The target was parathyroid hormone from the chicken, Gallus gallus, a hormone that regulates blood calcium. Its modelled binding site comprised two largely helical stretches and part of the loop between them.

Target sequence: SVSEMQLMHNLGEHRHTVERQDWLQMKLQDVHSALEDARTQRPRNKEDIVLGEIRNRRLLPEHLRAAVQKKSIDLDKAYMNVLFKTKP

Starting design, a 65-residue minibinder: PSEIERSIMREIREYFRQIDRLEKLLEGTDSPDVQELIISVIETLYEFIPDLIAQLEYLKAMENQ

A model of the two together, with the target as the first chain:
């Protein structure tokens, strides 16, 4: 029936939401652990620190950052369009 | 809006919030390993959001007949 189809769809969406949220929490923990490891291991090797900083600036190229920013702008526009462009 | 729509909106807002936070962390780190990890998380969140927006758009269209 329609009610059963809606219920099964809602359960599937809920499971996907839980999986995404669990993944995100795990990744946020990974990021914070990696930041702490980098901070505590910062004086590990002065030459590695200097070379890493130079490579870091070149390994994070502007086109990757620009692509991420463009995605953010495009998705924010799409979201605001869905929120505020409803049929009368 | 329905509870399903509110849940989707909450999830989208959370991902935008975490992306903003991650971008600030990205600017604050010099570690290439940490930068790669942060970028990969941001990219994955940007894969989640369009699917959620499409679901929300569908549900709102059903409400408007």
């Amino acid at each position: 029936s329609v009610s059963e189809m809606q219920l099964m769809h809602n359960l599937g969406e809920h499971r996907h939401t839980v999986e995404r949220q669990d993944w995100l929490q795990m990744k946020l923990q990974d990021v914070h652990s990696a930041l702490e490891d980098a901070r505590t291991q910062r004086p590990r090797n002065k030459e590695d620190i200097v070379l890493g900083e130079i490579r870091n600036r070149r390994l994070l190229p502007e086109h990757l950052r620009a692509a991420v920013q463009k995605k953010s702008i495009d998705l924010d526009k799409a979201y605001m369009n869905v929120l505020f462009k409803t049929k009368p | 809006p329905s509870e399903i729509e509110r849940s989707i909106m909450r999830e989208i807002r959370e991902y935008f919030r975490q992306i903003d936070r991650l971008e600030k962390l990205l600017e604050g780190t010099d570690s290439p390993d940490v930068q790669e990890l942060i970028i990969s998380v941001i990219e994955t969140l940007y894969e989640f959001i369009p699917d959620l927006i499409a679901q929300l758009e569908y549900l709102k269209a059903m409400e408007n007949q």

The structures and binding changes described here were predicted by computation, and none was observed experimentally.

Step 1 paired Gln18→His with Gln55→Glu, and the predicted change in binding was an increase. In the binder's first helix, His18 rested against the target's Leu24 and Leu28, which glutamine had only grazed. In the second helix, Gln55 had hydrogen-bonded to target Glu13, whereas Glu55 bonded to target His9 and lay against both, despite sharing a charge with Glu13. Either edit could have supplied the gain, and both entered the working design.

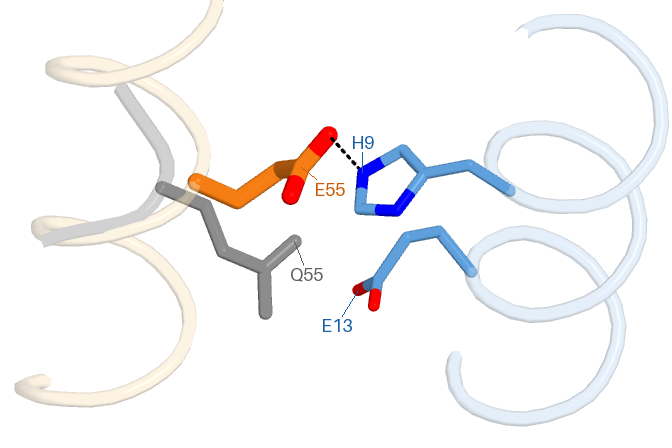
Gln55→Glu, with the old side chain in gray, the new one in orange, and target His9 and Glu13 in blue. These views use one predicted model apiece and draw its polar contacts as dashes; some don't hold up in repeat predictions, and the text doesn't count them.

In step 2, the Phe48→Trp variant's computed affinity stayed about level. Both rings, projecting from the second helix, lay against target Arg20 and Trp23. The larger ring found no additional partner, which may explain why it added nothing, and Phe48 stayed.

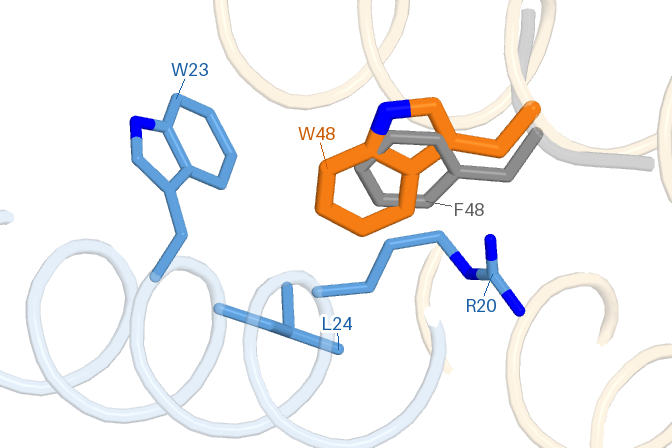
Phe48→Trp beside target Arg20, Trp23 and Leu24.

When Leu25→Asp was introduced in step 3, predicted binding held steady. This first-helix position touched target Leu35 before and after. Burying a carboxylate is usually costly, so the tolerance suggested a partly exposed contact. The edit was not kept.

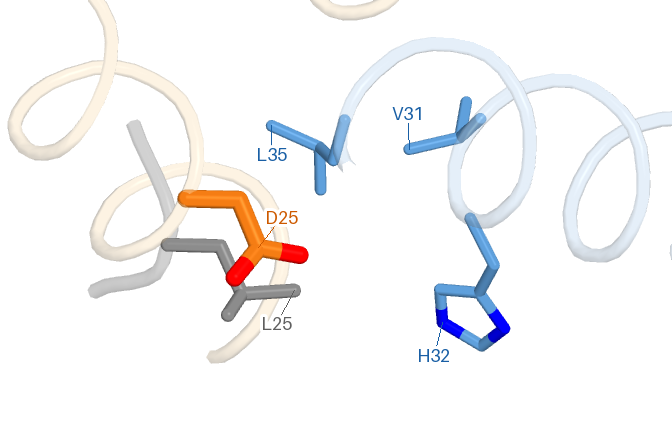
Leu25→Asp with target Val31, His32 and Leu35.

Step 4 combined Phe16→Tyr and Tyr58→Asn, which were predicted to leave binding essentially unchanged. In the first helix, Tyr16 preserved the ring's contact with target Leu75 and added hydrogen bonds to the target's Asp76 and Ser72 backbone. Late in the second helix, Asn58 gave up tyrosine's hydrogen bond to target Gln6 and its contact with His9. A gain may have cancelled a loss, but neither edit was tested alone, and neither was adopted.

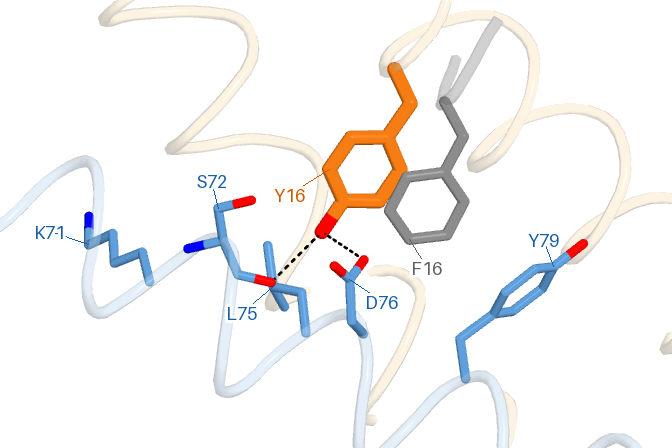
Phe16→Tyr among target Lys71, Ser72, Leu75, Asp76 and Tyr79.

Phe48→Thr, in step 5, was expected to make the binder hold its target less tightly. Phenylalanine had pressed against target Arg20 and Trp23, while the short, polar threonine scarcely reached Arg20. Together with the tolerated tryptophan, this suggested that the position needed a broad side chain to span both residues. The working design kept Phe48.

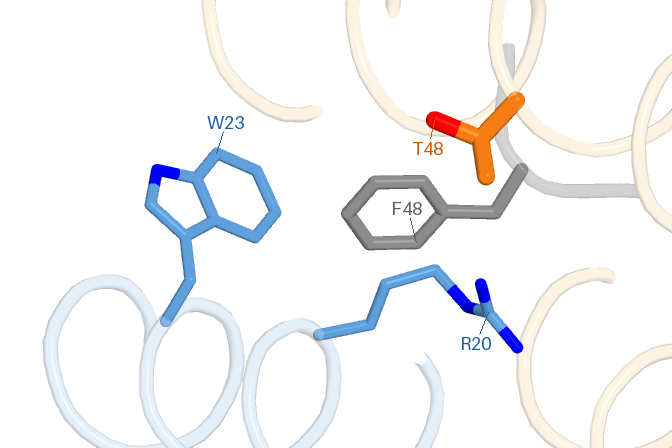
Phe48→Thr next to target Arg20 and Trp23.

For Tyr58→Phe in step 6, the computed change was a slight decrease in binding. The ring still met target His9, but removing the hydroxyl removed the hydrogen bond to target Gln6. That bond plausibly made a small contribution, whose loss in step 4 could have been masked by the accompanying edit. Tyr58 was retained.

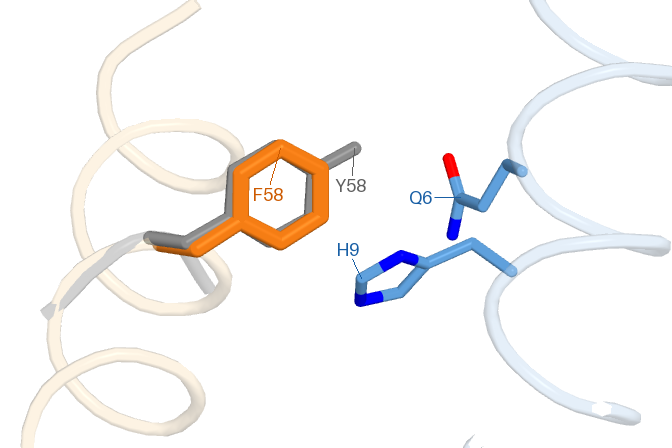
Tyr58→Phe with target Gln6 and His9.

In step 7, the Glu55→Lys variant's predicted affinity decreased. Lysine replaced the like-charge pairing with target Glu13 by a salt bridge, but it lost the hydrogen bond and packing with target His9 and brought a positive charge near target Arg20. Those costs apparently outweighed the new bridge, a reminder that a charge responds to all its neighbours. Glu55 remained.

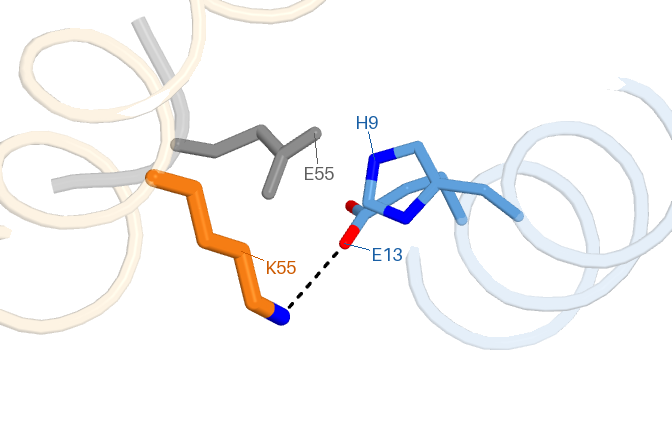
Glu55→Lys beside target His9 and Glu13.

When step 8 introduced Val34→Ala and Val41→Thr into the second helix, modelled binding barely moved. Binder position 34 kept its contact with target Ala34 but lost Leu35, and position 41 kept target Trp23 but lost Lys27. The lost contacts seemed to matter little, at least in this combination, and both valines stayed.

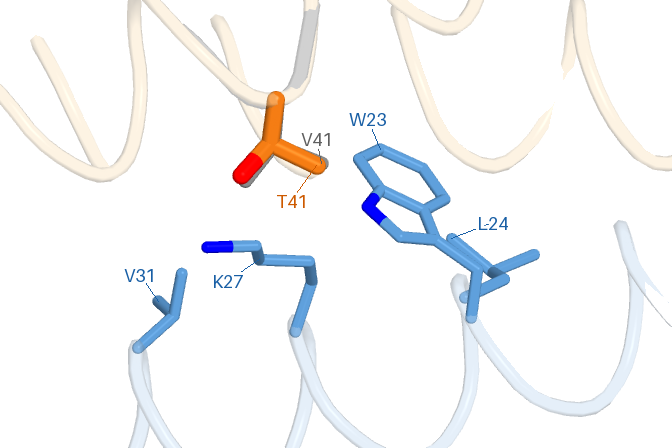
Val41→Thr among target Trp23, Leu24, Lys27 and Val31.

Against the working design, Thr44→Leu in step 9 was predicted to give a poorer binder. Either side chain at this second-helix position touched target Trp23, so the direct contacts did not explain the decline. Elsewhere, binder Tyr15, Phe16 and His18 lost contacts with target Arg20, Leu75 and Leu28, respectively, perhaps because the extra bulk shifted the fit. The edit was dropped.

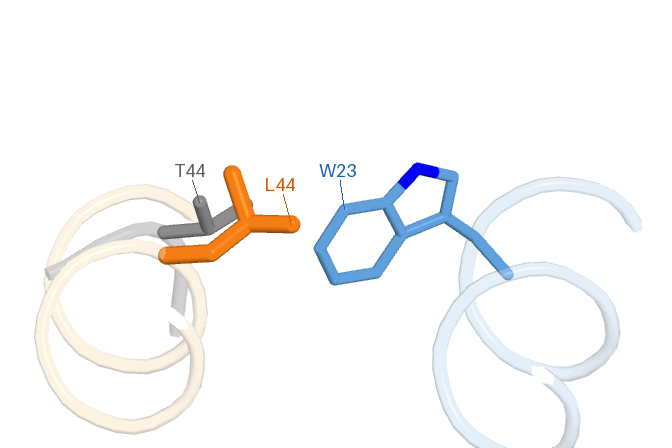
Thr44→Leu next to target Trp23.

Tyr46→Ser, in step 10, was expected to tighten binding slightly. From the middle of the second helix, tyrosine had touched target Val68, Lys71, Ser72 and Leu75 and hydrogen-bonded to the Val68 backbone, while serine reached only Lys71. However, binder Tyr15 gained a hydrogen bond to target Gln21, and binder Phe16 and Leu45 picked up target Tyr79 and Trp23, respectively, though some other contacts lapsed. The smaller residue may have let the helices settle together more comfortably. Ser46 joined the working design.

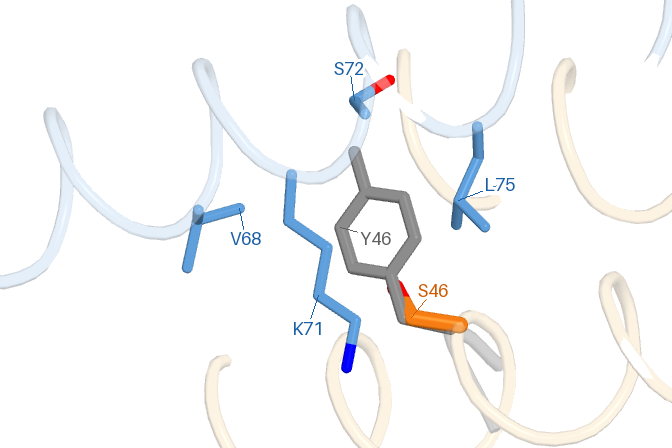
Tyr46→Ser with target Val68, Lys71, Ser72 and Leu75.

The predicted effect of Thr29→Met in step 11 was a slight increase in binding. In the loop joining the binder's helices, threonine had brushed target Leu35, and methionine only brushed Leu35 and Arg58. Any benefit may have been indirect, since nearby binder Gln35 gained a hydrogen bond to the backbone of target Arg58 and a contact with Leu60. Met29 was carried forward.

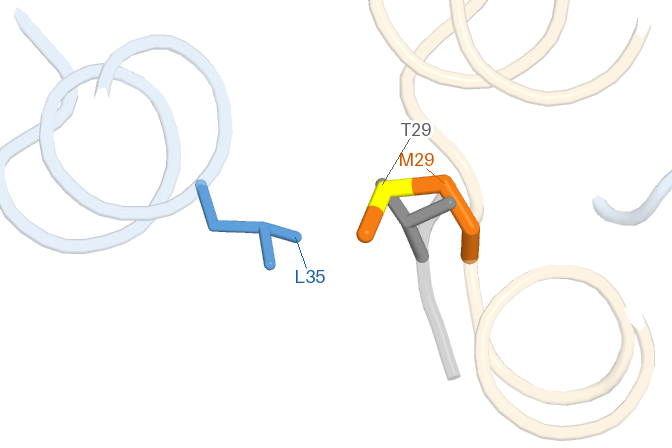
Thr29→Met near target Leu35.

In step 12, the Val34→Met variant's modelled affinity was maintained. Valine by now touched only target Ala34, and the longer methionine reached Leu35 as well. As in step 8, contact with Leu35 from this position seemed to count for little, and Val34 stayed.

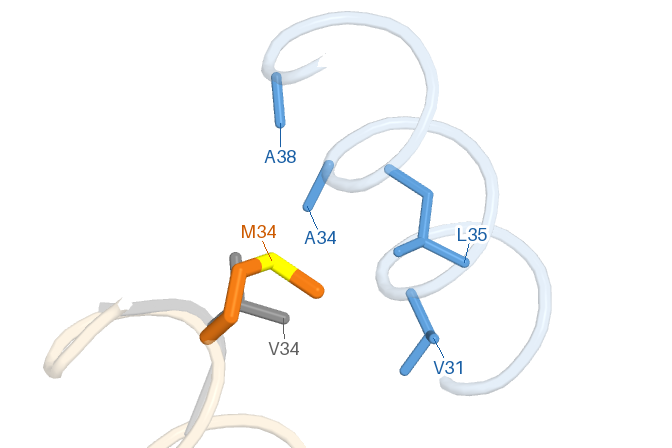
Val34→Met among target Val31, Ala34, Leu35 and Ala38.

When Glu23→Met was introduced in step 13, predicted binding improved slightly. Glutamate in the first helix had rested on target Val68. Methionine kept that contact and extended to target Gln69, while binder Ile39 regained a contact with target Leu64. An uncharged, flexible side chain plausibly suited the nonpolar valine better than a carboxylate did. Met23 entered the working design.

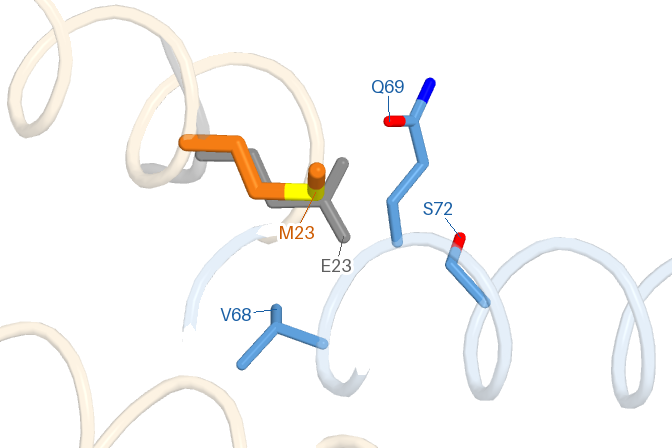
Glu23→Met beside target Val68, Gln69 and Ser72.

Step 14 repeated Phe48→Trp on the updated working design, and it was predicted to give an equivalent binder. This time tryptophan added target Leu24 to the ring's existing partners, Arg20 and Trp23. Binder Tyr15, His18 and Leu45 each lost a contact on that same patch, so the larger ring may simply have displaced its neighbours. Phe48 again stayed.

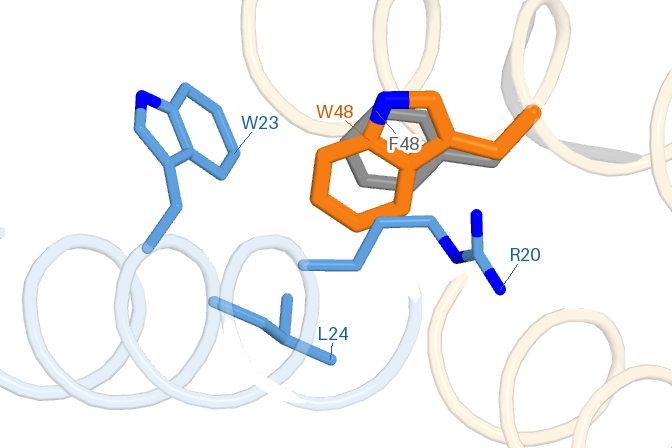
Phe48→Trp with target Arg20, Trp23 and Leu24.

Leu25→Asp returned in step 15 and was expected to leave binding about as tight as before. Aspartate again preserved leucine's contact with target Leu35, supporting the inference that this position did not depend on a hydrophobic side chain. The working design kept Leu25.

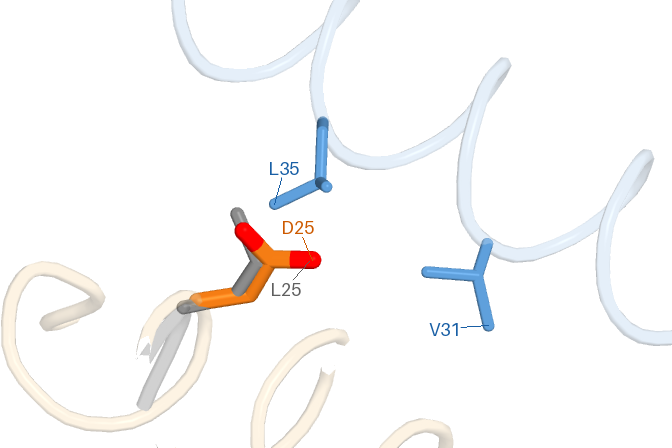
Leu25→Asp near target Val31 and Leu35.

For Met29→Tyr in step 16, the computed change in binding was negligible. Tyrosine settled against target Leu35 and Ala38, where methionine had made only glancing contacts with Leu35 and Arg58. Binder Ile38, Ser46 and Glu57 meanwhile lost packing contacts, possibly offsetting the closer fit at the loop. The edit was not adopted.

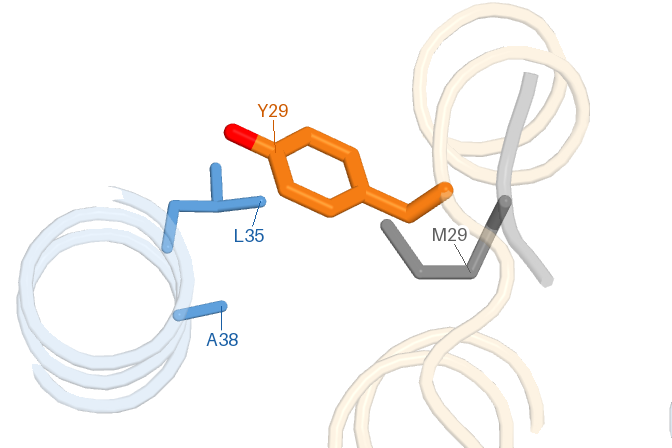
Met29→Tyr beside target Leu35 and Ala38.

The best design overall was the one reached in step 13, carrying Gln18→His, Glu23→Met, Thr29→Met, Tyr46→Ser and Gln55→Glu. It was predicted to bind far better than the starting design, and its interface was modelled with confidence.

Final sequence: PSEIERSIMREIREYFRHIDRLMKLLEGMDSPDVQELIISVIETLSEFIPDLIAELEYLKAMENQ

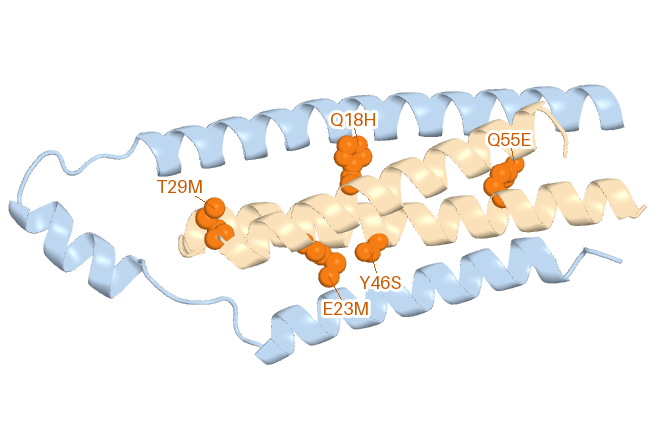
The final complex, with the target in pale blue, the binder in pale orange, and side chains that differ from the start as orange spheres.

The predictions favored a binder that offered nonpolar surfaces to both helical stretches of the target. Binder Tyr15, His18, Leu37, Ile38, Val41, Thr44, Leu45 and Phe48 covered the target from Arg20 to Val31, while binder Met9, Ile12, Phe16, Ile49, Pro50, Ile53 and Leu56 covered Leu75 to Leu83. Many of these were never edited, so their importance was inferred from contacts alone. Polar links ran from binder Glu11 to target Thr17 and Arg20, and from binder Glu14 and Tyr15 to target Gln21.

Among the edited binder positions, the predictions favored an aromatic ring at 48, threonine over leucine at 44, and glutamate at 55 facing target His9, alongside histidine at 18. Slighter preferences were for tyrosine over phenylalanine at 58, a small serine at 46, and methionine at 23 and 29, while positions 25 and 34 tolerated the substitutions tried. The changes to avoid, by the same predictions, were shrinking the ring at 48 to a small polar group, adding bulk at 44 against target Trp23, and placing a positive charge at 55 near target Arg20.